How can a small helical protein grip a surface made largely of β-strands, where hydrophobic side chains lie among polar groups and exposed backbone? It has to cover the greasy parts while making up for the hydrogen bonds to water that it displaces. Here that problem is posed by a 4'-phosphopantetheinyl transferase superfamily protein from Propionibacteriales.

Target sequence: MIRGIGLDCASISETGRLIRELGETYTTYAFTEAEIDTARSVERPDVHFAVRFAVKEAVYKAIAHLTPAKHFDLRIVETLVREDGTPYVSISQSLEEQLASAGVRGLHLTVSHGQDLAFAFVVATDE

The minibinder has an N-terminal loop and two helices that face the target.

Starting sequence: NSSFSGMKLSEEDMRKVAEAGFKIVKKLKEEEGLSKEEEEELISYVKRALPERFGEEAVEVFEEILSQ

This is the structural model for those sequences.
Amino acid sequence: MIRGIGLDCASISETGRLIRELGETYTTYAFTEAEIDTARSVERPDVHFAVRFAVKEAVYKAIAHLTPAKHFDLRIVETLVREDGTPYVSISQSLEEQLASAGVRGLHLTVSHGQDLAFAFVVATDE
Amino acid sequence: NSSFSGMKLSEEDMRKVAEAGFKIVKKLKEEEGLSKEEEEELISYVKRALPERFGEEAVEVFEEILSQ
Repeated sequence: MIRGIGLDCASISETGRLIRELGETYTTYAFTEAEIDTARSVERPDVHFAVRFAVKEAVYKAIAHLTPAKHFDLRIVETLVREDGTPYVSISQSLEEQLASAGVRGLHLTVSHGQDLAFAFVVATDE
Repeated sequence: NSSFSGMKLSEEDMRKVAEAGFKIVKKLKEEEGLSKEEEEELISYVKRALPERFGEEAVEVFEEILSQ
């Protein structure tokens, strides 16, 4: 059964501007070490960060109505990439606890980007 | 950020988000084996979420893709 859906986006150009203006102050605020380290080897770091920011927001939207949590640490939602290039949400212990309390057993993710927007769809399921 | 005020959406951006919406429906059908009712509920969720972020044009593009 579907428990929730989240759709969000992030501007690639605005993400790039934030990184240029704030540097590590911004990236360490919103992203994990793994996400930051991966950005050093990708062709388009601004897209990389914009996609992952959209995922963090989309996960929150998919589950917020199912949990009492009022705040959501962006860093607990970590997007990694499988060997075949498919992105997925890494389940930390903290995220797993929130998912369990919400009756969520699965997070399904699709990402994309166009000219200036990165997009994330997240579907939360009970199985 | 959830605000789109002052943001210009390209036709490519609208198509890409609508295609991502279609892909999540297809992915769930294949992975979870959705009933017809569950598939229709998921499509309905996508149609409600798209206007909140991207306006009604994105719903029209999504519906166009579904009809193909």

All structures here, and all verdicts on whether an edit strengthens, weakens or maintains binding, come from computation and not from measurement. Each design edits the best binder so far, called the reference, and is compared with it. The starting sequence is the first reference.

## Design 1: Position 28

What does L28→M, in the binder's first helix, do?

Prediction: The modelled interaction gets stronger, and M28 is carried forward. Like leucine, methionine lies against target H108 and V123, and binder K27 now reaches H108 too. The longer, unbranched side chain may settle more easily into the same patch.

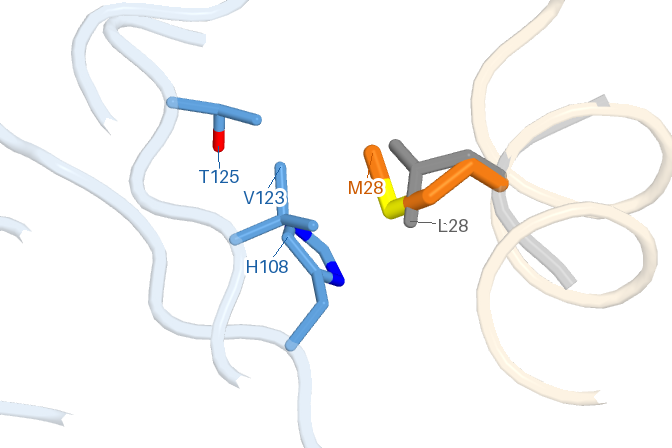
L28→M near target H108, V123 and T125, with the old side chain gray, the new one orange and target residues blue. Only one of the repeated predictions is pictured each time, with dashes for its possible hydrogen bonds; only those that persist from model to model count as bonds in the text.

## Design 2: Positions 13 and 32

What if two acids in the first helix become amides, through D13→Q and E32→Q?

Prediction: The pair is computed to be unfavorable and is dropped. Binder D13 hydrogen-bonds to the backbone of target loop residues Q115, D116 and L117; glutamine keeps only the bond to Q115. Binder position 32 touches target H108 either way, so suspicion falls on position 13, though this design cannot separate the edits.

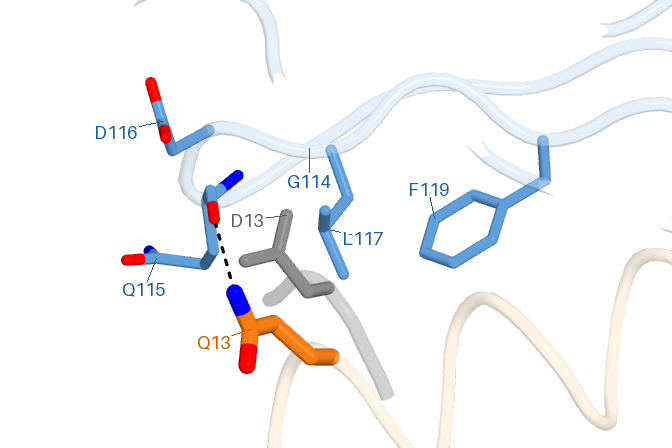
D13→Q beside target G114, Q115, D116, L117 and F119.

## Design 3: Positions 20 and 27

How does the first helix respond to A20→P with K27→T?

Prediction: The edits are predicted to be severely damaging, so the reference stands. Binder A20 rests on target F121 and binder K27 on target H108, but the edited binder cannot be placed reliably. Proline lacks the amide hydrogen a helix needs, making distortion a plausible cause.

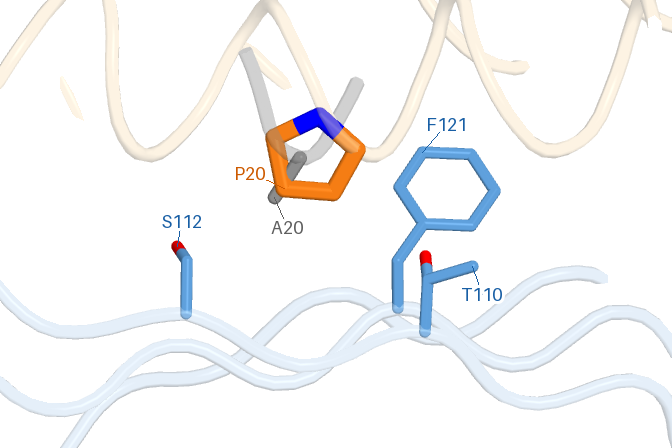
A20→P with target T110, S112 and F121.

## Design 4: Positions 10 and 27

What follows from S10→T in the binder's loop and K27→R in its first helix?

Prediction: The modelled interaction gets weaker, and neither edit is kept. Threonine preserves serine's contact with target Q115, while arginine exchanges lysine's contact with target H108 for a hydrogen bond to the backbone of L109. These contacts do not clearly explain the decline.

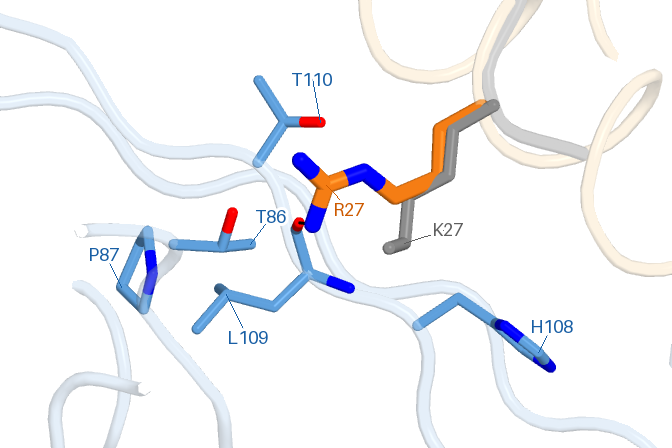
K27→R with target T86, P87, H108, L109 and T110.

## Design 5: Position 38

What happens when E38→I puts a hydrophobic residue in the second helix?

Prediction: The edit is predicted to diminish binding greatly, so E38 stays. The glutamate hydrogen-bonds to the backbone of target I2; with isoleucine, no dependable model of the complex emerges. A hydrocarbon side chain cannot make that bond, which may help anchor the helix.

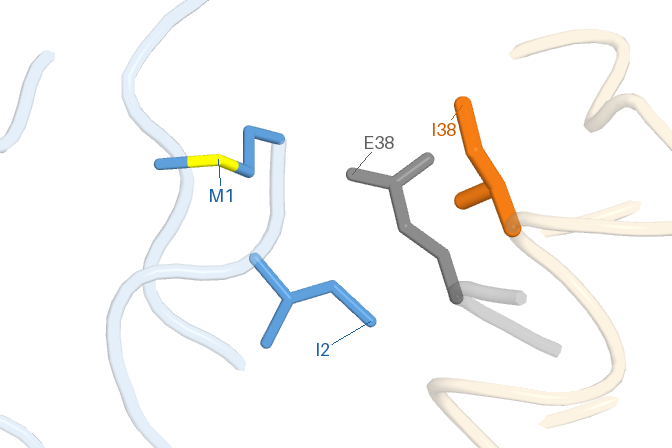
E38→I next to target M1 and I2.

## Design 6: Positions 32 and 46

How does E32→Q fare alongside V46→I in the second helix?

Prediction: The predicted effect is positive, and both edits enter the reference. The partners are unchanged: target H108 for binder position 32, target F121 for position 46. Isoleucine's extra carbon may fill space beside the aromatic ring, or the neutral amide may suit the histidine, but neither edit can be credited alone.

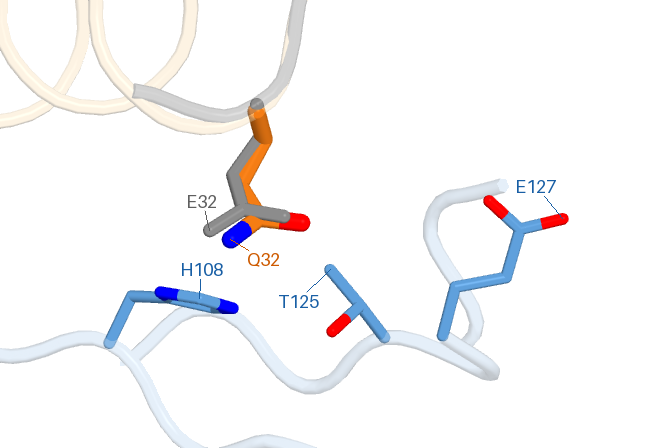
E32→Q with target H108, T125 and E127.

## Design 7: Position 13

What does D13→Q do by itself?

Prediction: It is predicted to diminish binding and is not retained. The hydrogen bonds to the backbone of target D116 and L117 disappear, as does contact with G114. Binder F4 and L9 also leave target L117. Aspartate's short, charged side chain probably fits the loop's backbone amides in a way the longer, neutral glutamine cannot.

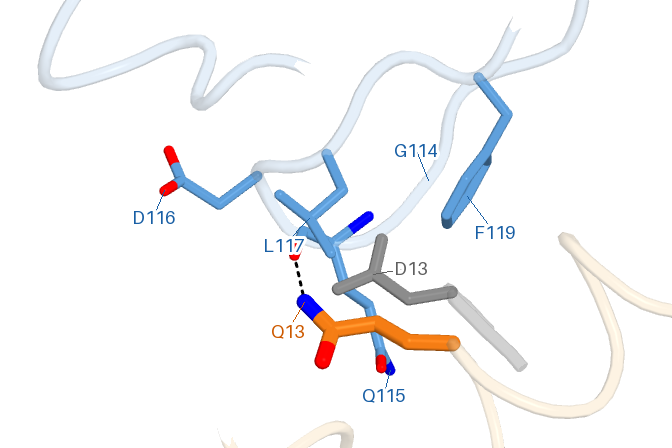
D13→Q against target G114 through L117, and F119.

## Design 8: Positions 13 and 16

And if D13→Q comes with K16→R, one helical turn along?

Prediction: The combination is computed to be unfavorable, leaving the reference unchanged. Arginine bonds to the backbone of target H113 but gives up lysine's contact with F119. Binder Q13 again misses the backbone of target D116 and L117, and the new bond apparently does not compensate.

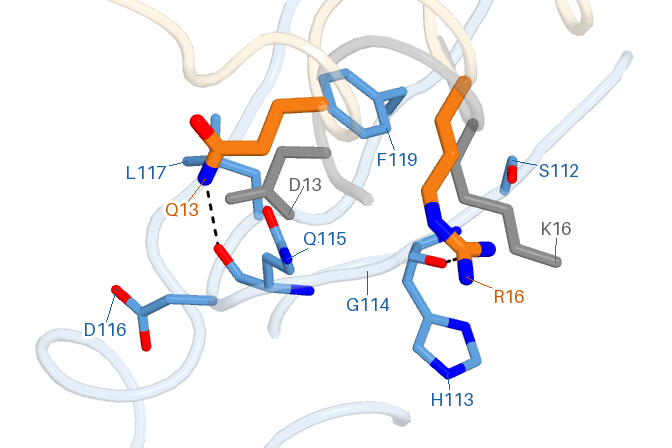
D13→Q and K16→R along target S112 through L117, and F119.

## Design 9: Positions 20 and 41

What comes of A20→E in the first helix and E41→R in the second?

Prediction: The pair is predicted to be tolerated, with no clear gain, and is not adopted. Glutamate keeps alanine's target partners, T110 and F121, while reaching S112 and bonding to the backbone of V111. Binder E41 only grazes target I5, whereas arginine bonds to the backbone of target I2. Binder I24, however, loses target H108 and L109, so gains and losses may cancel.

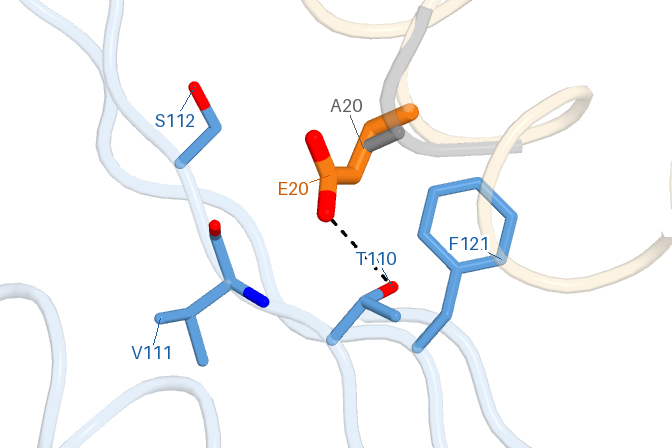
A20→E with target T110, V111, S112 and F121.

## Design 10: Position 28

What is the effect of shortening a side chain with M28→T?

Prediction: The modelled interaction gets much weaker, so methionine remains. Threonine still meets target H108 but no longer reaches V123, which both leucine and methionine touch. This suggests that the position needs a nonpolar side chain long enough to span the two.

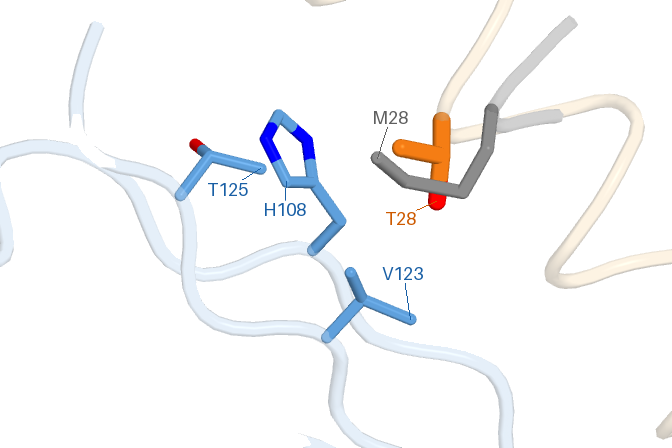
M28→T facing target H108, V123 and T125.

## Design 11: Positions 4 and 16

How do F4→L in the binder's loop and K16→G in its first helix play out?

Prediction: The predicted effect is about neutral, and the reference is retained. Phenylalanine contacts target C9 and L117, while leucine merely brushes C9. Glycine loses lysine's contacts with target H113, G114 and F119, though its backbone bonds to S112. Either these side chains contribute little, or new contacts, such as binder K27 with target T110, offset their loss.

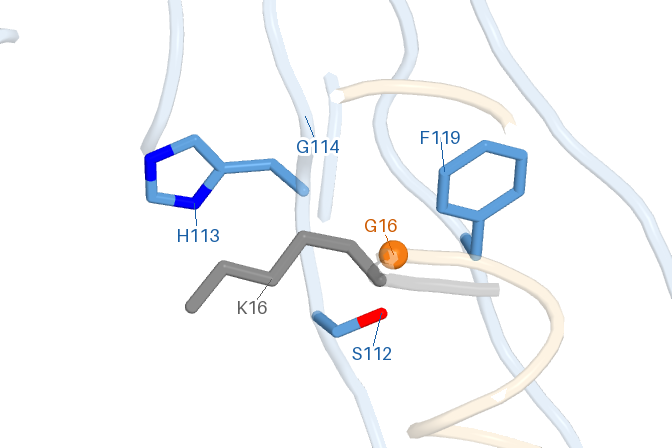
K16→G near target S112, H113, G114 and F119.

## Design 12: Positions 28 and 50

What results from M28→I together with L50→K in the second helix?

Prediction: The pair is computed to be highly unfavorable and is discarded. In the reference, binder M28 covers target H108 and V123, and binder L50 skims target L7 and F121. The new binder's placement is too uncertain to read contacts from. Branching near the backbone at 28, a charge beside hydrophobic residues at 50, or both could be responsible.

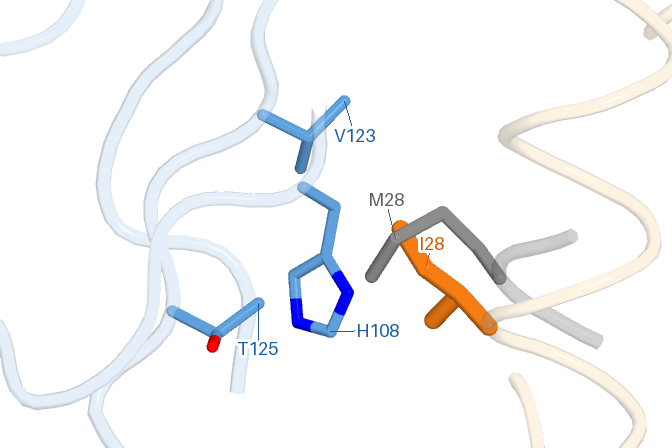
M28→I with target H108, V123 and T125.

## Design 13: Positions 20 and 45

Where do A20→S and the second-helix edit Y45→H lead?

Prediction: The predicted effect is negative, and both are set aside. Serine, like alanine, bonds to target T110 and touches F121. Histidine keeps contact with target I5 but loses tyrosine's contact with G6 and its hydrogen bonds to the backbone of I5 and L7. That looser hold on the strand is the likelier cause, though it is not isolated.

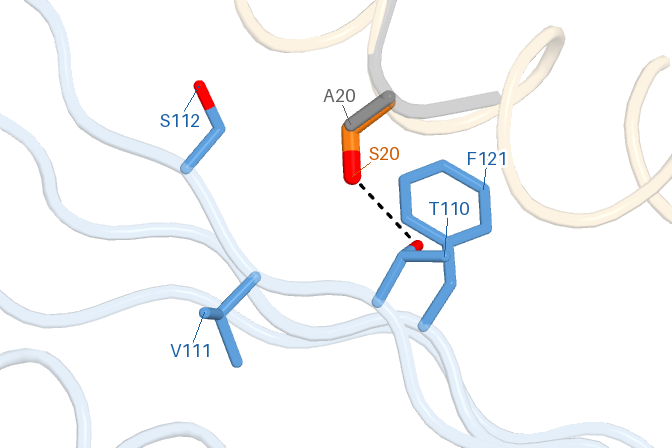
A20→S beside target T110, V111, S112 and F121.

## Design 14: Positions 28 and 42

What about M28→H combined with L42→I in the second helix?

Prediction: These edits are predicted to diminish binding sharply, and the reference holds. Binder M28 meets target H108 and V123, and binder L42 meets target I5; after the edits, no trustworthy arrangement is found. A polar ring at 28 or shifted branching at 42 may fit these contacts poorly.

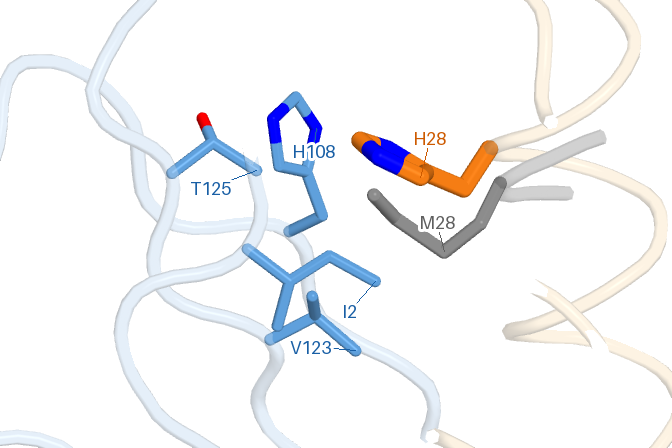
M28→H with target I2, H108, V123 and T125.

## Design 15: Positions 20 and 21

What happens when A20→T and G21→S add neighboring hydroxyls to the first helix?

Prediction: The pair is predicted to be advantageous and becomes part of the reference. Threonine trades alanine's contact with target F121 and backbone bond to T110 for close contact with T110 and V111 and a hydrogen bond to S112. Serine sits against target F121, which glycine hardly reaches, and binder L42 and Y45 also meet that ring, although Y45 loses its bond to target I5. Fuller coverage of F121, or a steadier helix without glycine, may explain the joint gain.

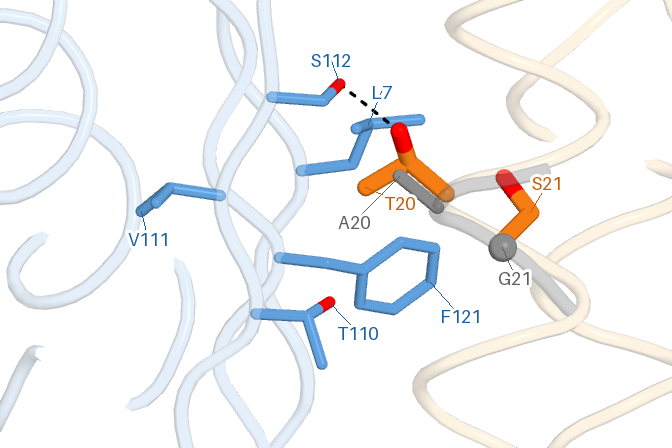
A20→T and G21→S among target L7, T110, V111, S112 and F121.

## Design 16: Position 53

Does R53→K, in the second helix, make a difference?

Prediction: The modelled interaction is essentially unchanged, and arginine stays. Either residue forms a salt bridge with target D8 while lying near the like charge of target K61. The positive charge seems to matter more than the group carrying it.

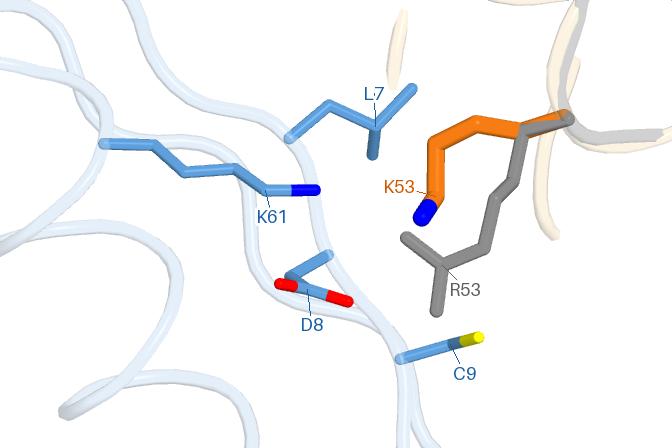
R53→K near target L7, D8, C9 and K61.

## Design 17: Positions 10 and 13

How does the current reference take S10→T with D13→Q?

Prediction: The predicted effect is strongly negative, and neither edit is kept. Binder position 10 loses its steady contact with target Q115, and glutamine bonds only to the backbone of that same target residue. Binder E12 and K16 also part from target G114, suggesting that the grip on the whole loop loosens.

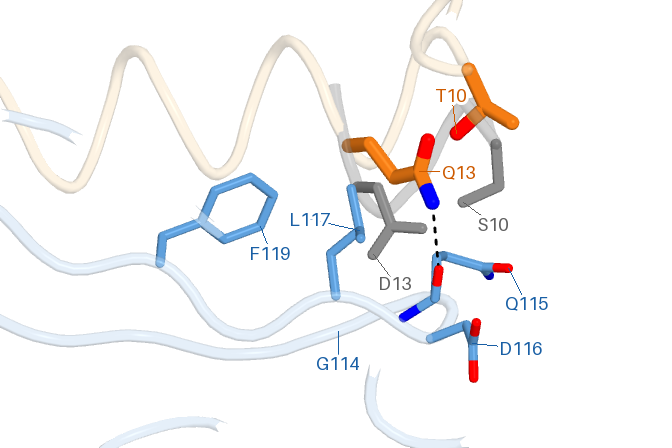
D13→Q and S10→T beside target G114 through L117, and F119.

## Design 18: Position 13

What does D13→Q alone do to this reference?

Prediction: The modelled interaction gets far weaker, so D13 is retained. The backbone bonds to target D116 and L117 are lost, along with this residue's contacts with target G114 and F119. Glutamine at 13 is thus enough for a large predicted loss without any edit at 10.

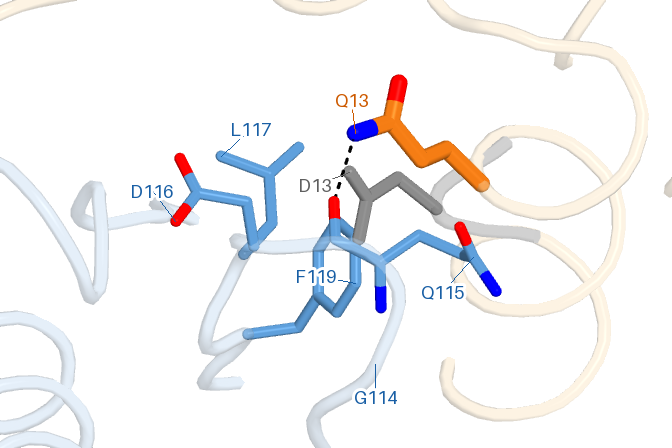
D13→Q with target G114, Q115, D116, L117 and F119.

## Design 19: Position 20

What if T20→V replaces a hydroxyl with a methyl group?

Prediction: The edit is predicted to boost binding and is kept. Valine gives up threonine's hydrogen bond to target S112, but nestles against T110, V111, S112 and F121, and its backbone bonds to T110. A similar shape with a wholly nonpolar surface probably suits the neighboring aromatic ring better.

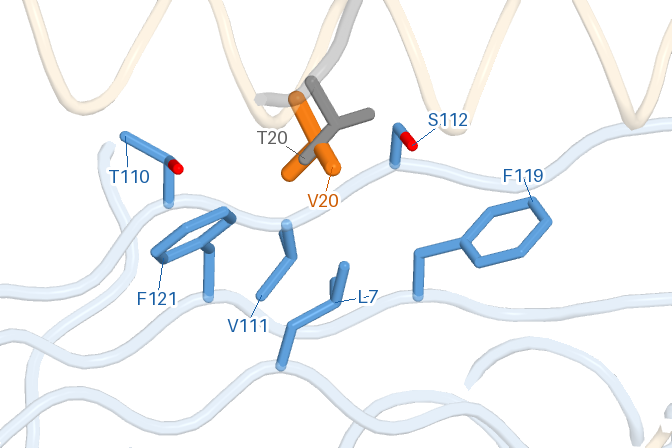
T20→V among target L7, T110, V111, S112, F119 and F121.

## The resulting binder

Design 19 is the best overall. It carries A20→V, G21→S, L28→M, E32→Q and V46→I, its interface is modelled with confidence, and its predicted interaction is far stronger than that of the start.

Final sequence: NSSFSGMKLSEEDMRKVAEVSFKIVKKMKEEQGLSKEEEEELISYIKRALPERFGEEAVEVFEEILSQ

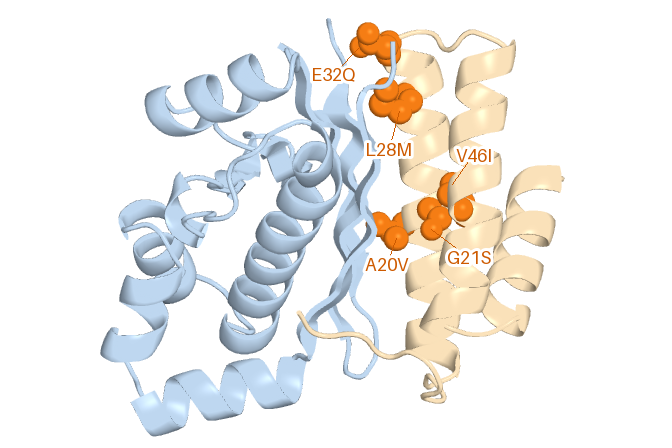
The whole final complex, with the target pale blue, the binder pale orange and side chains that differ from the start as orange spheres.

## What this target wants

The predictions favor a mostly nonpolar center laid across the target's strands. Binder V17, V20, I24, L42, I46 and F54 cover a surface built around target I5, L7, F119 and F121. Compact valine is preferred at binder position 20, with serine beside it. At position 28, flexible methionine does best, spanning target H108 and V123. Binder S21, Q32 and I46 arrive in paired edits, so their individual worth is uncertain.

Around that center, the predictions favor polar side chains that meet the target's backbone: aspartate at 13 for target Q115 through L117, glutamate at 38 for target I2 and, less certainly, tyrosine at 45 for target L7. Arginine or lysine at 53 can pair with target D8, and binder positions 4 and 16 appear more forgiving.

They argue against glutamine at 13, threonine at 28 and isoleucine at 38. Paired edits also cast doubt on proline at 20, isoleucine or histidine at 28, and lysine at 50. Added hydrogen bonds are not reliably rewarded, so the predictions favor matching each side chain's length and shape to its patch while preserving the backbone anchors at 13 and 38.